# A nanobody at the surface of a DUF306 protein

The starting design is a 125-residue nanobody that lays the end of its CDR3 loop across several strands and loops of its target, a DUF306 domain-containing protein from unclassified Acidobacteriota.

Target: MIERLGLLSMLLLAPLVAPARAADVTGTWRVTISRADGTITGKASLKQTGDKVTGWVGPSENDPIPVTGILKGNKLTLKTSPQPGRTVAFDKCDVTVNGDKMVGTIDSDKGKIEFVRSTP

Starting nanobody: EVQLQASGGGFVQPGGSLRLSCAASGYTFSTYSMGWFRQAPGKEREFVSAISNDGRGTTYYADSVKGRFTISRDNSKNTVYLQMNSLRAEDTATYYCAPVSISAVPTGGTFSWYWGQGTQVTVSS

The predicted pose of the binder on its target:
């Protein structure tokens, strides 16, 4: 008699789990890029609106290279804008977003890239 | 926005001299270590020289240019220089300036955030 009520009570007490949040890449980041011919570091500032991402990457906030990109699930693709009169470190990167880190490749696996979220 | 403009190349006889300049526009010049790199046709880009941003102006040279080339910087003009003396045919290349990581210099690393247009140096009789 009491056993059926106990089972129903356990089901009603099951924790409500909110849906997993979509990745959110808005913020500032430390950037490390590694190739066979060297490693460079820098910064990024990204703003996400829907699945679109805009912002910049570069050695510092004083030397921004504009980027645009698309976030699909936890996969972010960023493209650098063409720079007249100079070549920049990469044209495109593809990273997997995991909270405060994004890790992946530049220019179709010609190098590795890591973003680590900066504290405010 | 930052631009890097290398100049001062030309034709010179073996044993001659040239002085290259690289002007950067923007605030951030004094915060970078700067380097000279070169690329001959059909060859990979190679490190030539670097100068630190540490206030001492610590300098670095590839073995092939030590004693012949001198790097310097003038932060008030946002400019790095390469004085090239005793030039040889094997110095013929396009020369580029770029920001450099000093930690990469011992390995001859050539990866940089930016590459400007280069200047041609041709050494021939």
């Amino acid at each position: 008699m009491i056993e059926r009520l106990g089972l129903l009570s356990m089901l009603l007490l099951a924790p409500l789990v909110a849906p997993a949040r979509a990745a959110d890449v808005t913020g500032t980041w430390r950037v490390t890029i590694s190739r066979a011919d060297g490693t460079i570091t820098g910064k990024a500032s990204l703003k996400q609106t829907g699945d679109k991402v805009t912002g910049w990457v570069g050695p510092s906030e004083n030397d921004p290279i504009p980027v645009t990109g698309i976030l699909k699930g936890n996969k972010l693709t960023l493209k650098t804008s063409p720079q007249p009169g100079r070549t920049v470190a990469f044209d495109k990167c593809d990273v997997t977003v995991n909270g405060d880190k994004m890790v992946g490749t530049i220019d179709s696996d010609k190098g590795k890239i890591e973003f680590v979220r900066s504290t405010p | 926005e930052v631009q890097l403009q290398a100049s001062g190349g030309g034709f010179v006889q073996p044993g001659g001299s040239l002085r290259l300049s690289c002007a950067a526009s923007g605030y951030t010049f004094s915060t970078y270590s700067m380097g000279w790199f070169r690329q001959a046709p059909g060859k990979e880009r190679e490190f030539v020289s670097a100068i630190s941003n540490d206030g001492r102006g610590t300098t670095y040279y590839a073995d092939s240019v030590k004693g012949r080339f001198t790097i310097s910087r003038d932060n008030s003009k946002n400019t790095v220089y390469l004085q090239m003396n005793s030039l040889r045919a094997e110095d013929t290349a396009t020369y580029y300036c770029a920001p450099v990581s000093i930690s990469a210099v011992p390995t001859g690393g050539t990866f940089s955030w930016y590459w400007g247009q280069g200047t041609q140096v041709t050494v021939s009789s």

All structures and outcomes here are computed, so the effect of each edit is inferred from predictions rather than measured. Residues are numbered sequentially along each chain, not by an antibody scheme.

In CDR3, the binder's F111 and W113 both lie against the target's I33 and I40, while binder Y114 sits by target P59, D63 and R86. Backbone hydrogen bonds join binder T110 and F111 to target D37, W113 to target A89, and the framework's W115 to target T87. Binder V2 and Y32 also reach the target's D63.

## Along the CDR3 loop

Is W to Y at position 113 expected to increase the binder's affinity? No, a large decrease is expected. The tryptophan nestles among the target's I33, I40, V57, G58, P59 and I65, and hydrogen-bonds to the backbone of T41. Tyrosine has a smaller ring and carries its polar group in a different place, so it may fit poorly. The variant cannot be placed reliably, which leaves its contacts unknown.

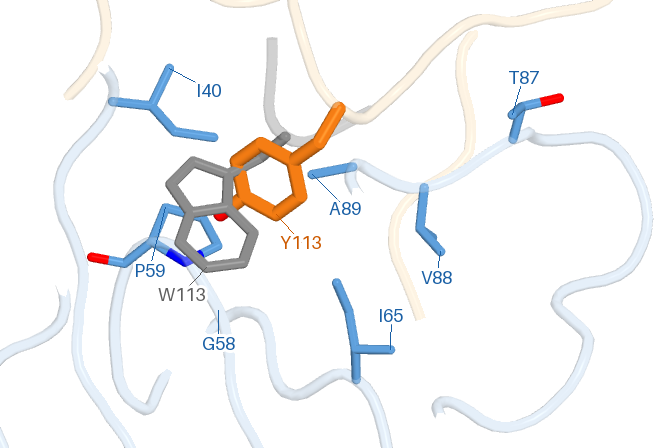
W to Y at 113, laid onto the earlier pose near target I40, P59 and I65, with the old side chain gray, the new one orange and target residues blue. The close-ups each come from a single predicted structure, whose polar contacts are dashed; the discussion ignores those that don't recur across predictions.

After S to D at position 101, does the nanobody bind more or less avidly? Apparently neither; predicted binding looks unchanged. This CDR3 serine has no consistent partner, and aspartate only grazes the target's T41. The edit is not kept.

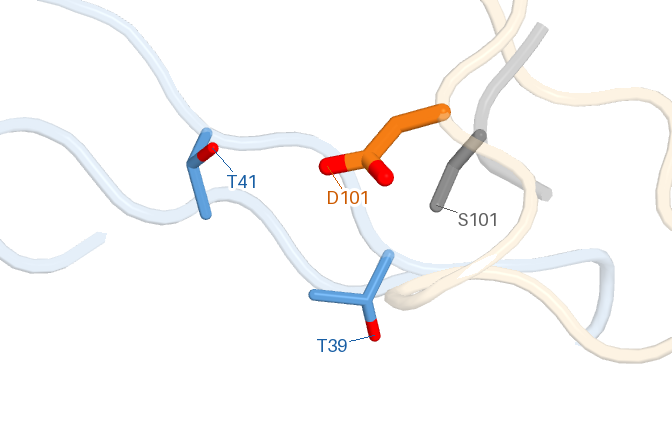
S to D at 101, with target T39 and T41.

Does W to F at position 113 improve, impair or maintain binding? It is predicted to impair it severely. Phenylalanine is aromatic and hydrophobic, but lacks the ring NH with which tryptophan presumably bonds to the target's T41 backbone. With no dependable pose for the variant, that explanation is tentative.

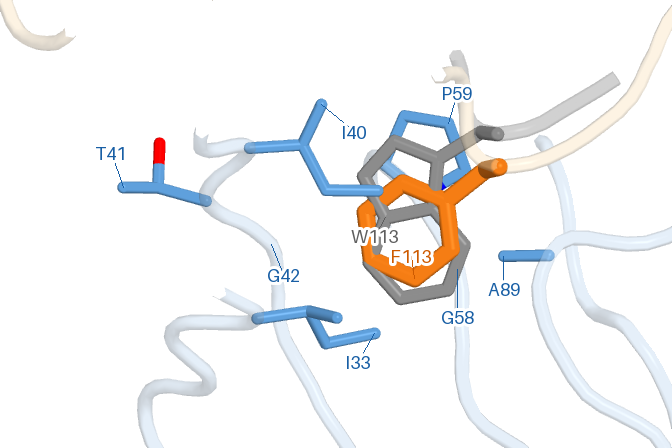
W to F at 113, among target I33, I40, T41 and P59.

Does the variant with W to S at position 113 hold the target more tightly? Seemingly not; its modelled grip loosens greatly, and its placement is uncertain. A small, polar serine would probably leave bare the target isoleucines that tryptophan covers.

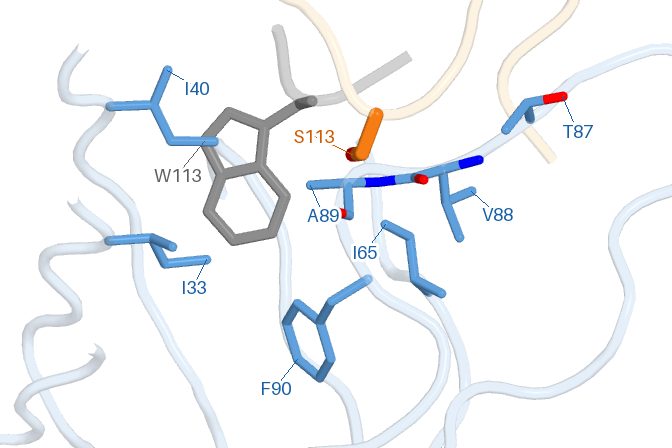
W to S at 113, laid onto the earlier pose beside target I33, I40 and I65.

What does F to R at position 111 do to binding strength? Predicted strength falls sharply. The phenylalanine rests against the target's I33, R35, D37, G38, I40 and A89, whereas the arginine variant finds no trustworthy pose. A positive charge plausibly sits badly beside the isoleucines and R35.

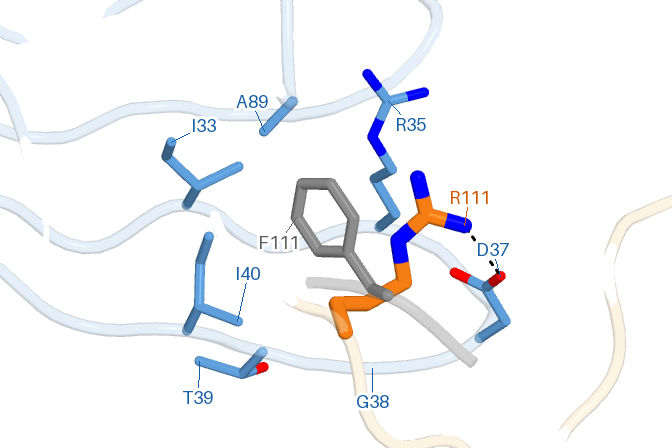
F to R at 111, near target I33, R35, D37 and I40.

Would F to E at position 111 be a step backward? Yes, computed binding becomes far worse, again without a reliable pose. Glutamate could in principle pair with the target's R35, but it would also be near D37, and it gives up the ring against I33 and I40. Since both charges fare badly, losing that ring is the likelier cause.

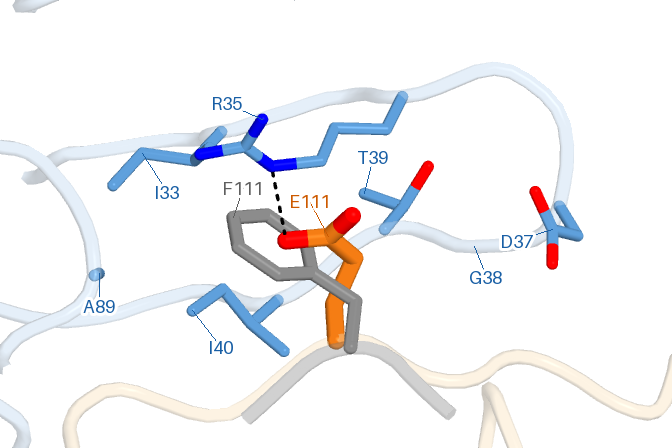
F to E at 111, near target I33, R35, D37 and I40.

## CDR1 and the target's D63 loop

Is Y to E at position 32 expected to raise affinity? No, little change is expected. The tyrosine's hydrogen bond to the target's D63 goes, and glutamate merely brushes P59, suggesting that this bond contributes little. The starting sequence remains the best design so far.

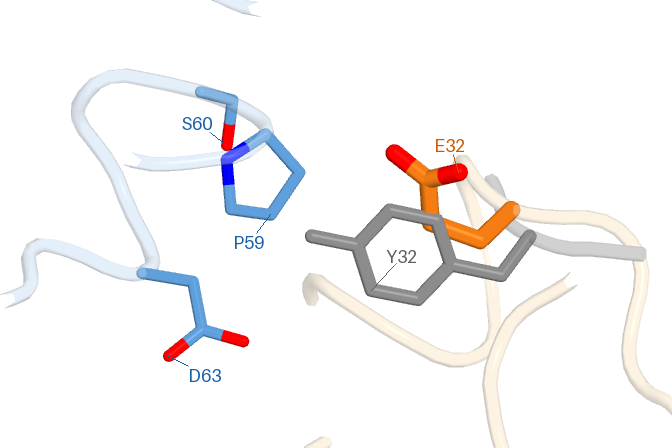
Y to E at 32, with target P59, S60 and D63.

## CDR3 beside the target's T39 and I40

After S to P at position 112, does the nanobody bind more or less avidly? More avidly, the prediction suggests. Both residues make only glancing contact with the target's I40 and A89, but their neighbours shift. Binder F111 gains contact with target T39, W113 with target F90, and W115 with target V88. Meanwhile, binder V2 lets go of target D63 and R86, and T110 loses a hydrogen bond to target D37.

Proline restricts the backbone, so it may hold the flanking aromatic residues in a shape that suits this surface. The edit is carried forward in the best design so far.

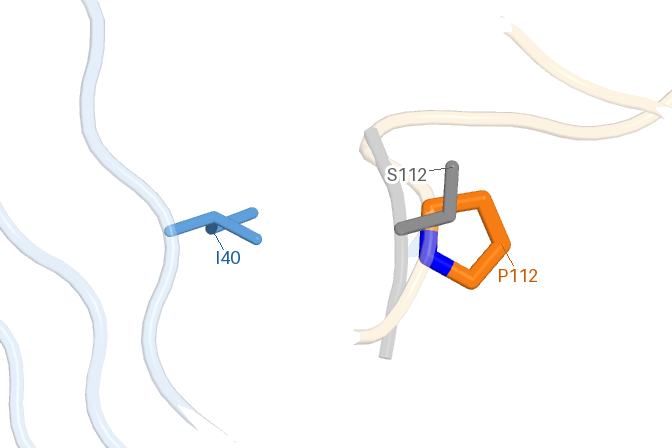
S to P at 112, beside target I40.

Is G to Q at position 108 likely to improve, impair or maintain binding? It is predicted to maintain it. Glycine skims the target's D37 and G38, while glutamine lies against T39 and hydrogen-bonds to it. Binder G109 adds a backbone bond to T39 too. These bonds may only repay the cost of displacing water, and the edit is set aside.

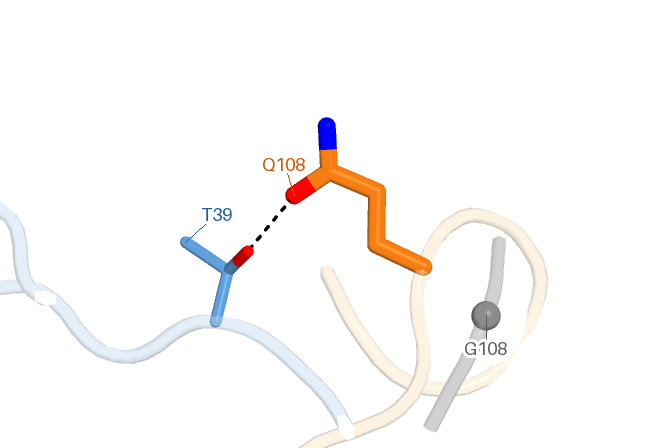
G to Q at 108, beside target T39.

Does the variant with W to L at position 113 hold on more tightly? Seemingly not; its predicted grip is far looser. In the best design so far, tryptophan reaches the target's V31 and F90 as well as I33, I40 and V57. The leucine variant has no credible placement, suggesting that hydrophobicity alone cannot replace the broad ring and its bond to target T41.

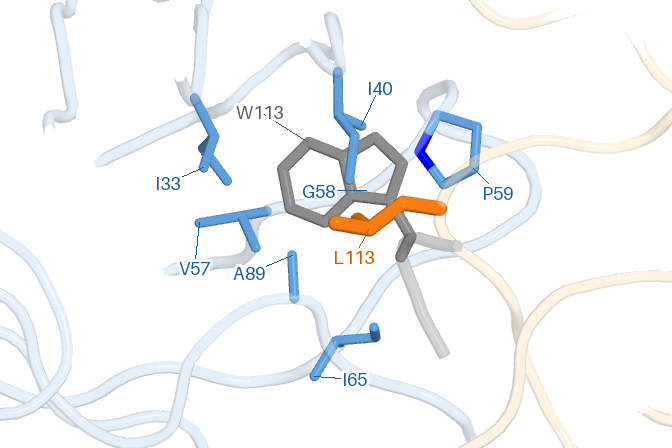
W to L at 113, among target I33, I40, V57 and P59.

How does G to A at position 108 affect binding strength? Computed strength is essentially unaffected. Alanine keeps glycine's faint contact with the target's D37 and G38 and extends it to T39. Binder G109 gains a backbone bond to T39, and binder V2 returns to target D63. As with glutamine, added contacts bring no evident benefit, so glycine stays.

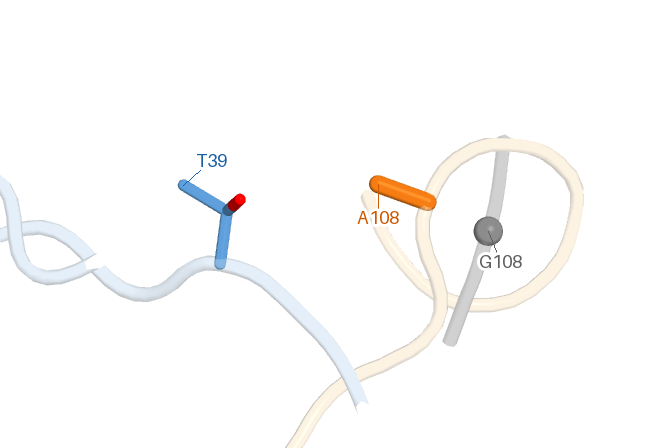
G to A at 108, beside target T39.

## The two ends of CDR3

Would Y to K at position 114 set the binder back? Yes, predicted binding worsens greatly. Tyrosine lies against the target's P59, D63 and R86 and hydrogen-bonds to D63. Lysine forms a salt bridge with D63, bonds to the P64 backbone and touches I65 and V88, but brings its positive charge close to R86.

Elsewhere, binder Q3 gains a hydrogen bond to target R86, while W113 loses target F90 and W115 loses target A89. Repulsion and lost packing probably outweigh the new polar contacts.

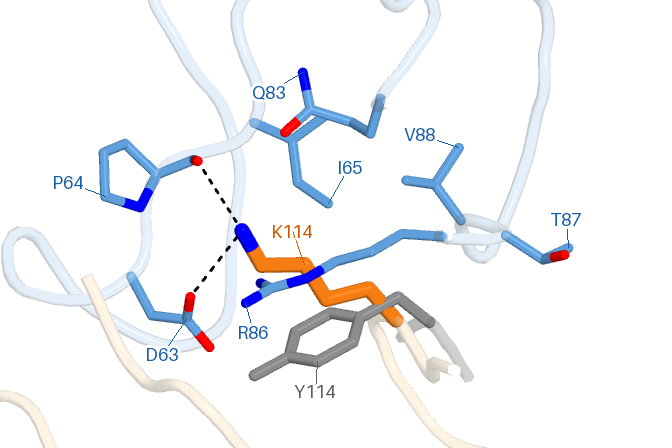
Y to K at 114, with target D63, P64, I65 and R86.

With proline now at 112, is S to D at position 101 expected to increase affinity? Yes, an increase is expected, and this becomes the best design so far. Serine again has no steady partner, aspartate only just reaches the target's T41, and binder W115 loses contact with target V88. These contacts do not explain the gain. The same edit was neutral in the starting design, so its value may depend on the proline.

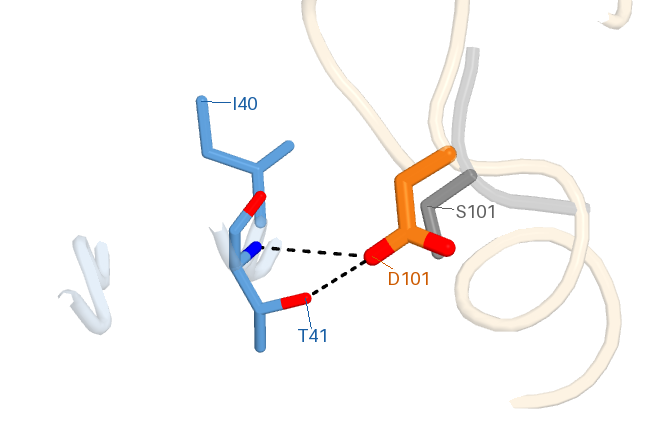
S to D at 101, with target I40 and T41.

## CDR3 across the target's strands

After W to F at position 113 in this updated design, is binding more or less avid? Far less avid, according to the prediction. This time the variant has a pose to inspect. Phenylalanine keeps most of tryptophan's target neighbours and the backbone bond to A89, trading V31 for I65, but the hydrogen bond to T41 disappears. Binder F111 also loses target I33 and T39. Tryptophan therefore seems to supply a well-aimed hydrogen bond and to help seat the nearby ring.

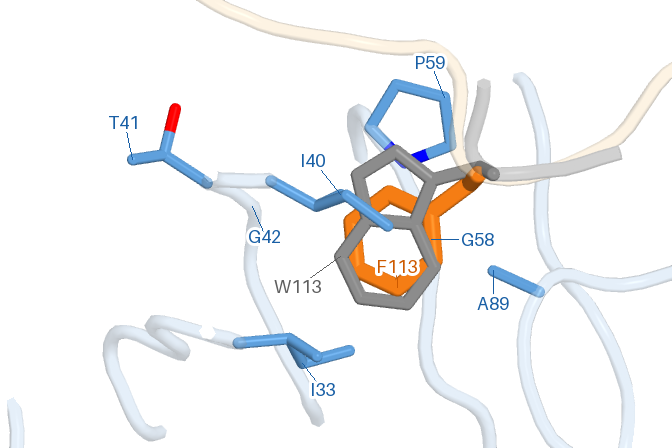
W to F at 113, among target I33, I40, T41 and A89.

Does G to Y at position 109 improve, impair or maintain binding? It likely impairs it, with a clear predicted loss. Glycine lightly touches the target's D37, G38 and T39, whereas tyrosine grazes only T39, and binder W115 regains target V88. The contacts say little about the cause; perhaps the loop needs glycine's flexibility here. The edit is dropped.

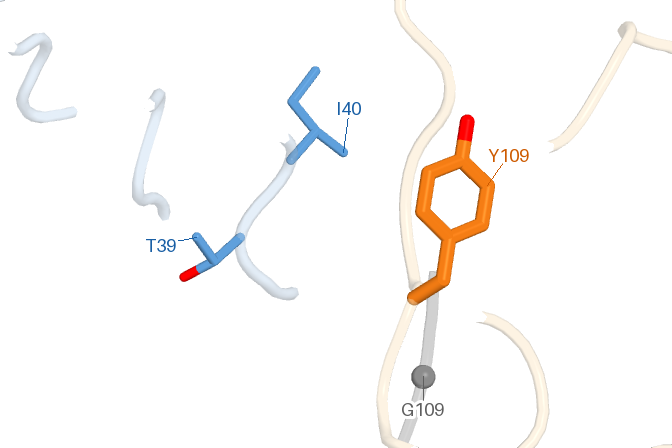
G to Y at 109, with the old binder laid onto the new pose near target T39 and I40.

With D101 and P112 both in the binder, does W to L at position 113 tighten its hold? Seemingly not; the modelled hold weakens drastically, and once more the variant cannot be positioned with confidence. Leucine cannot reproduce the side-chain bond to the target's T41, and probably fills less of the space lined by V31, I33, I40 and F90.

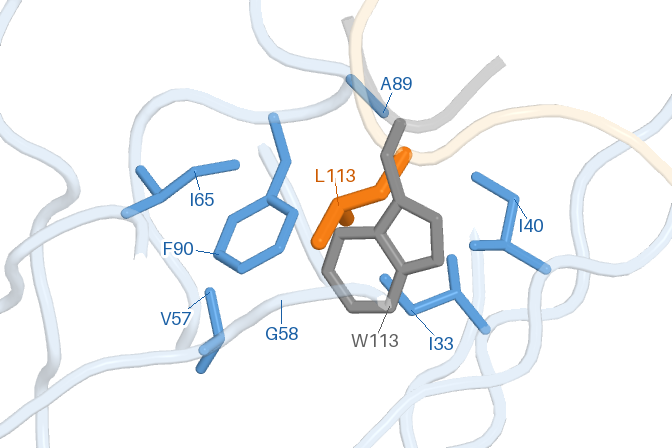
W to L at 113, among target I33, I40, V57 and F90.

What is the impact of F to H at position 111 on binding strength? Predicted strength drops steeply. Histidine stays against the target's R35, D37, G38 and I40, adding a hydrogen bond to D37 and a backbone bond to T39, but it loses phenylalanine's packing with I33 and T39. Binder W113 picks up target I65, and the framework's E44 comes near the similarly charged target D37. As with arginine and glutamate, polar chemistry appears a poor substitute for a hydrophobic ring.

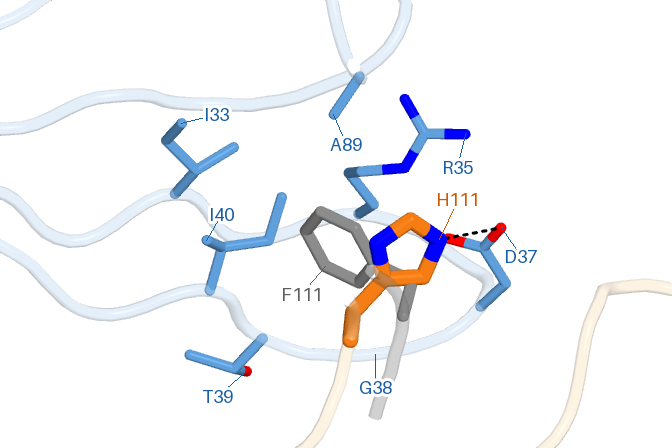
F to H at 111, near target I33, D37, T39 and I40.

## The whole interface

The best design overall carries S to P at position 112 and S to D at position 101. It is predicted to bind far better than the start, although confidence in its modelled interface is only moderate.

Final nanobody: EVQLQASGGGFVQPGGSLRLSCAASGYTFSTYSMGWFRQAPGKEREFVSAISNDGRGTTYYADSVKGRFTISRDNSKNTVYLQMNSLRAEDTATYYCAPVDISAVPTGGTFPWYWGQGTQVTVSS

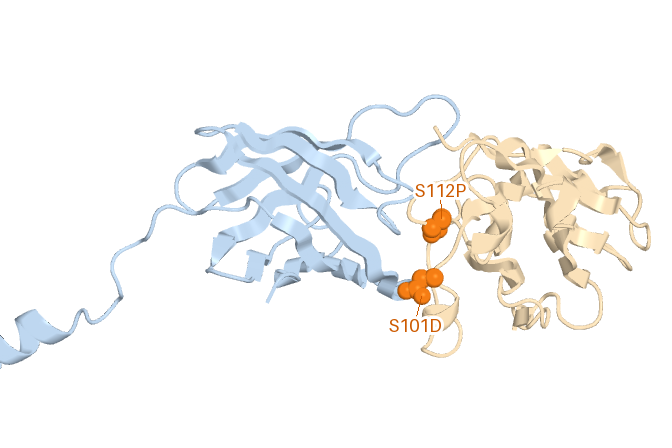
The final complex, with the target pale blue, the binder pale orange and the changed side chains, D101 and P112, as orange spheres.

The predictions favor a binder built around three aromatic CDR3 residues. Position 113 calls for tryptophan, which covers the target's hydrophobic strand residues and bonds to the T41 backbone. Position 111 prefers phenylalanine against target I33 and I40. Position 114 suits tyrosine between target D63 and R86, though lysine was the only alternative tried. Backbone bonds from binder T110, W113 and W115 to target D37, A89 and T87 run alongside these rings.

Around that core, the predictions favor proline at 112, aspartate at 101 once the proline is present, and glycine over tyrosine at 109. Binder positions 32 and 108 tolerate the edits tried without benefiting from them. The changes to avoid are a smaller side chain at 113, a charged or polar one at 111, and a positive charge at 114 beside the target's R86. On this modelled surface, a new hydrogen bond or salt bridge does not make up for replacing one of the core rings.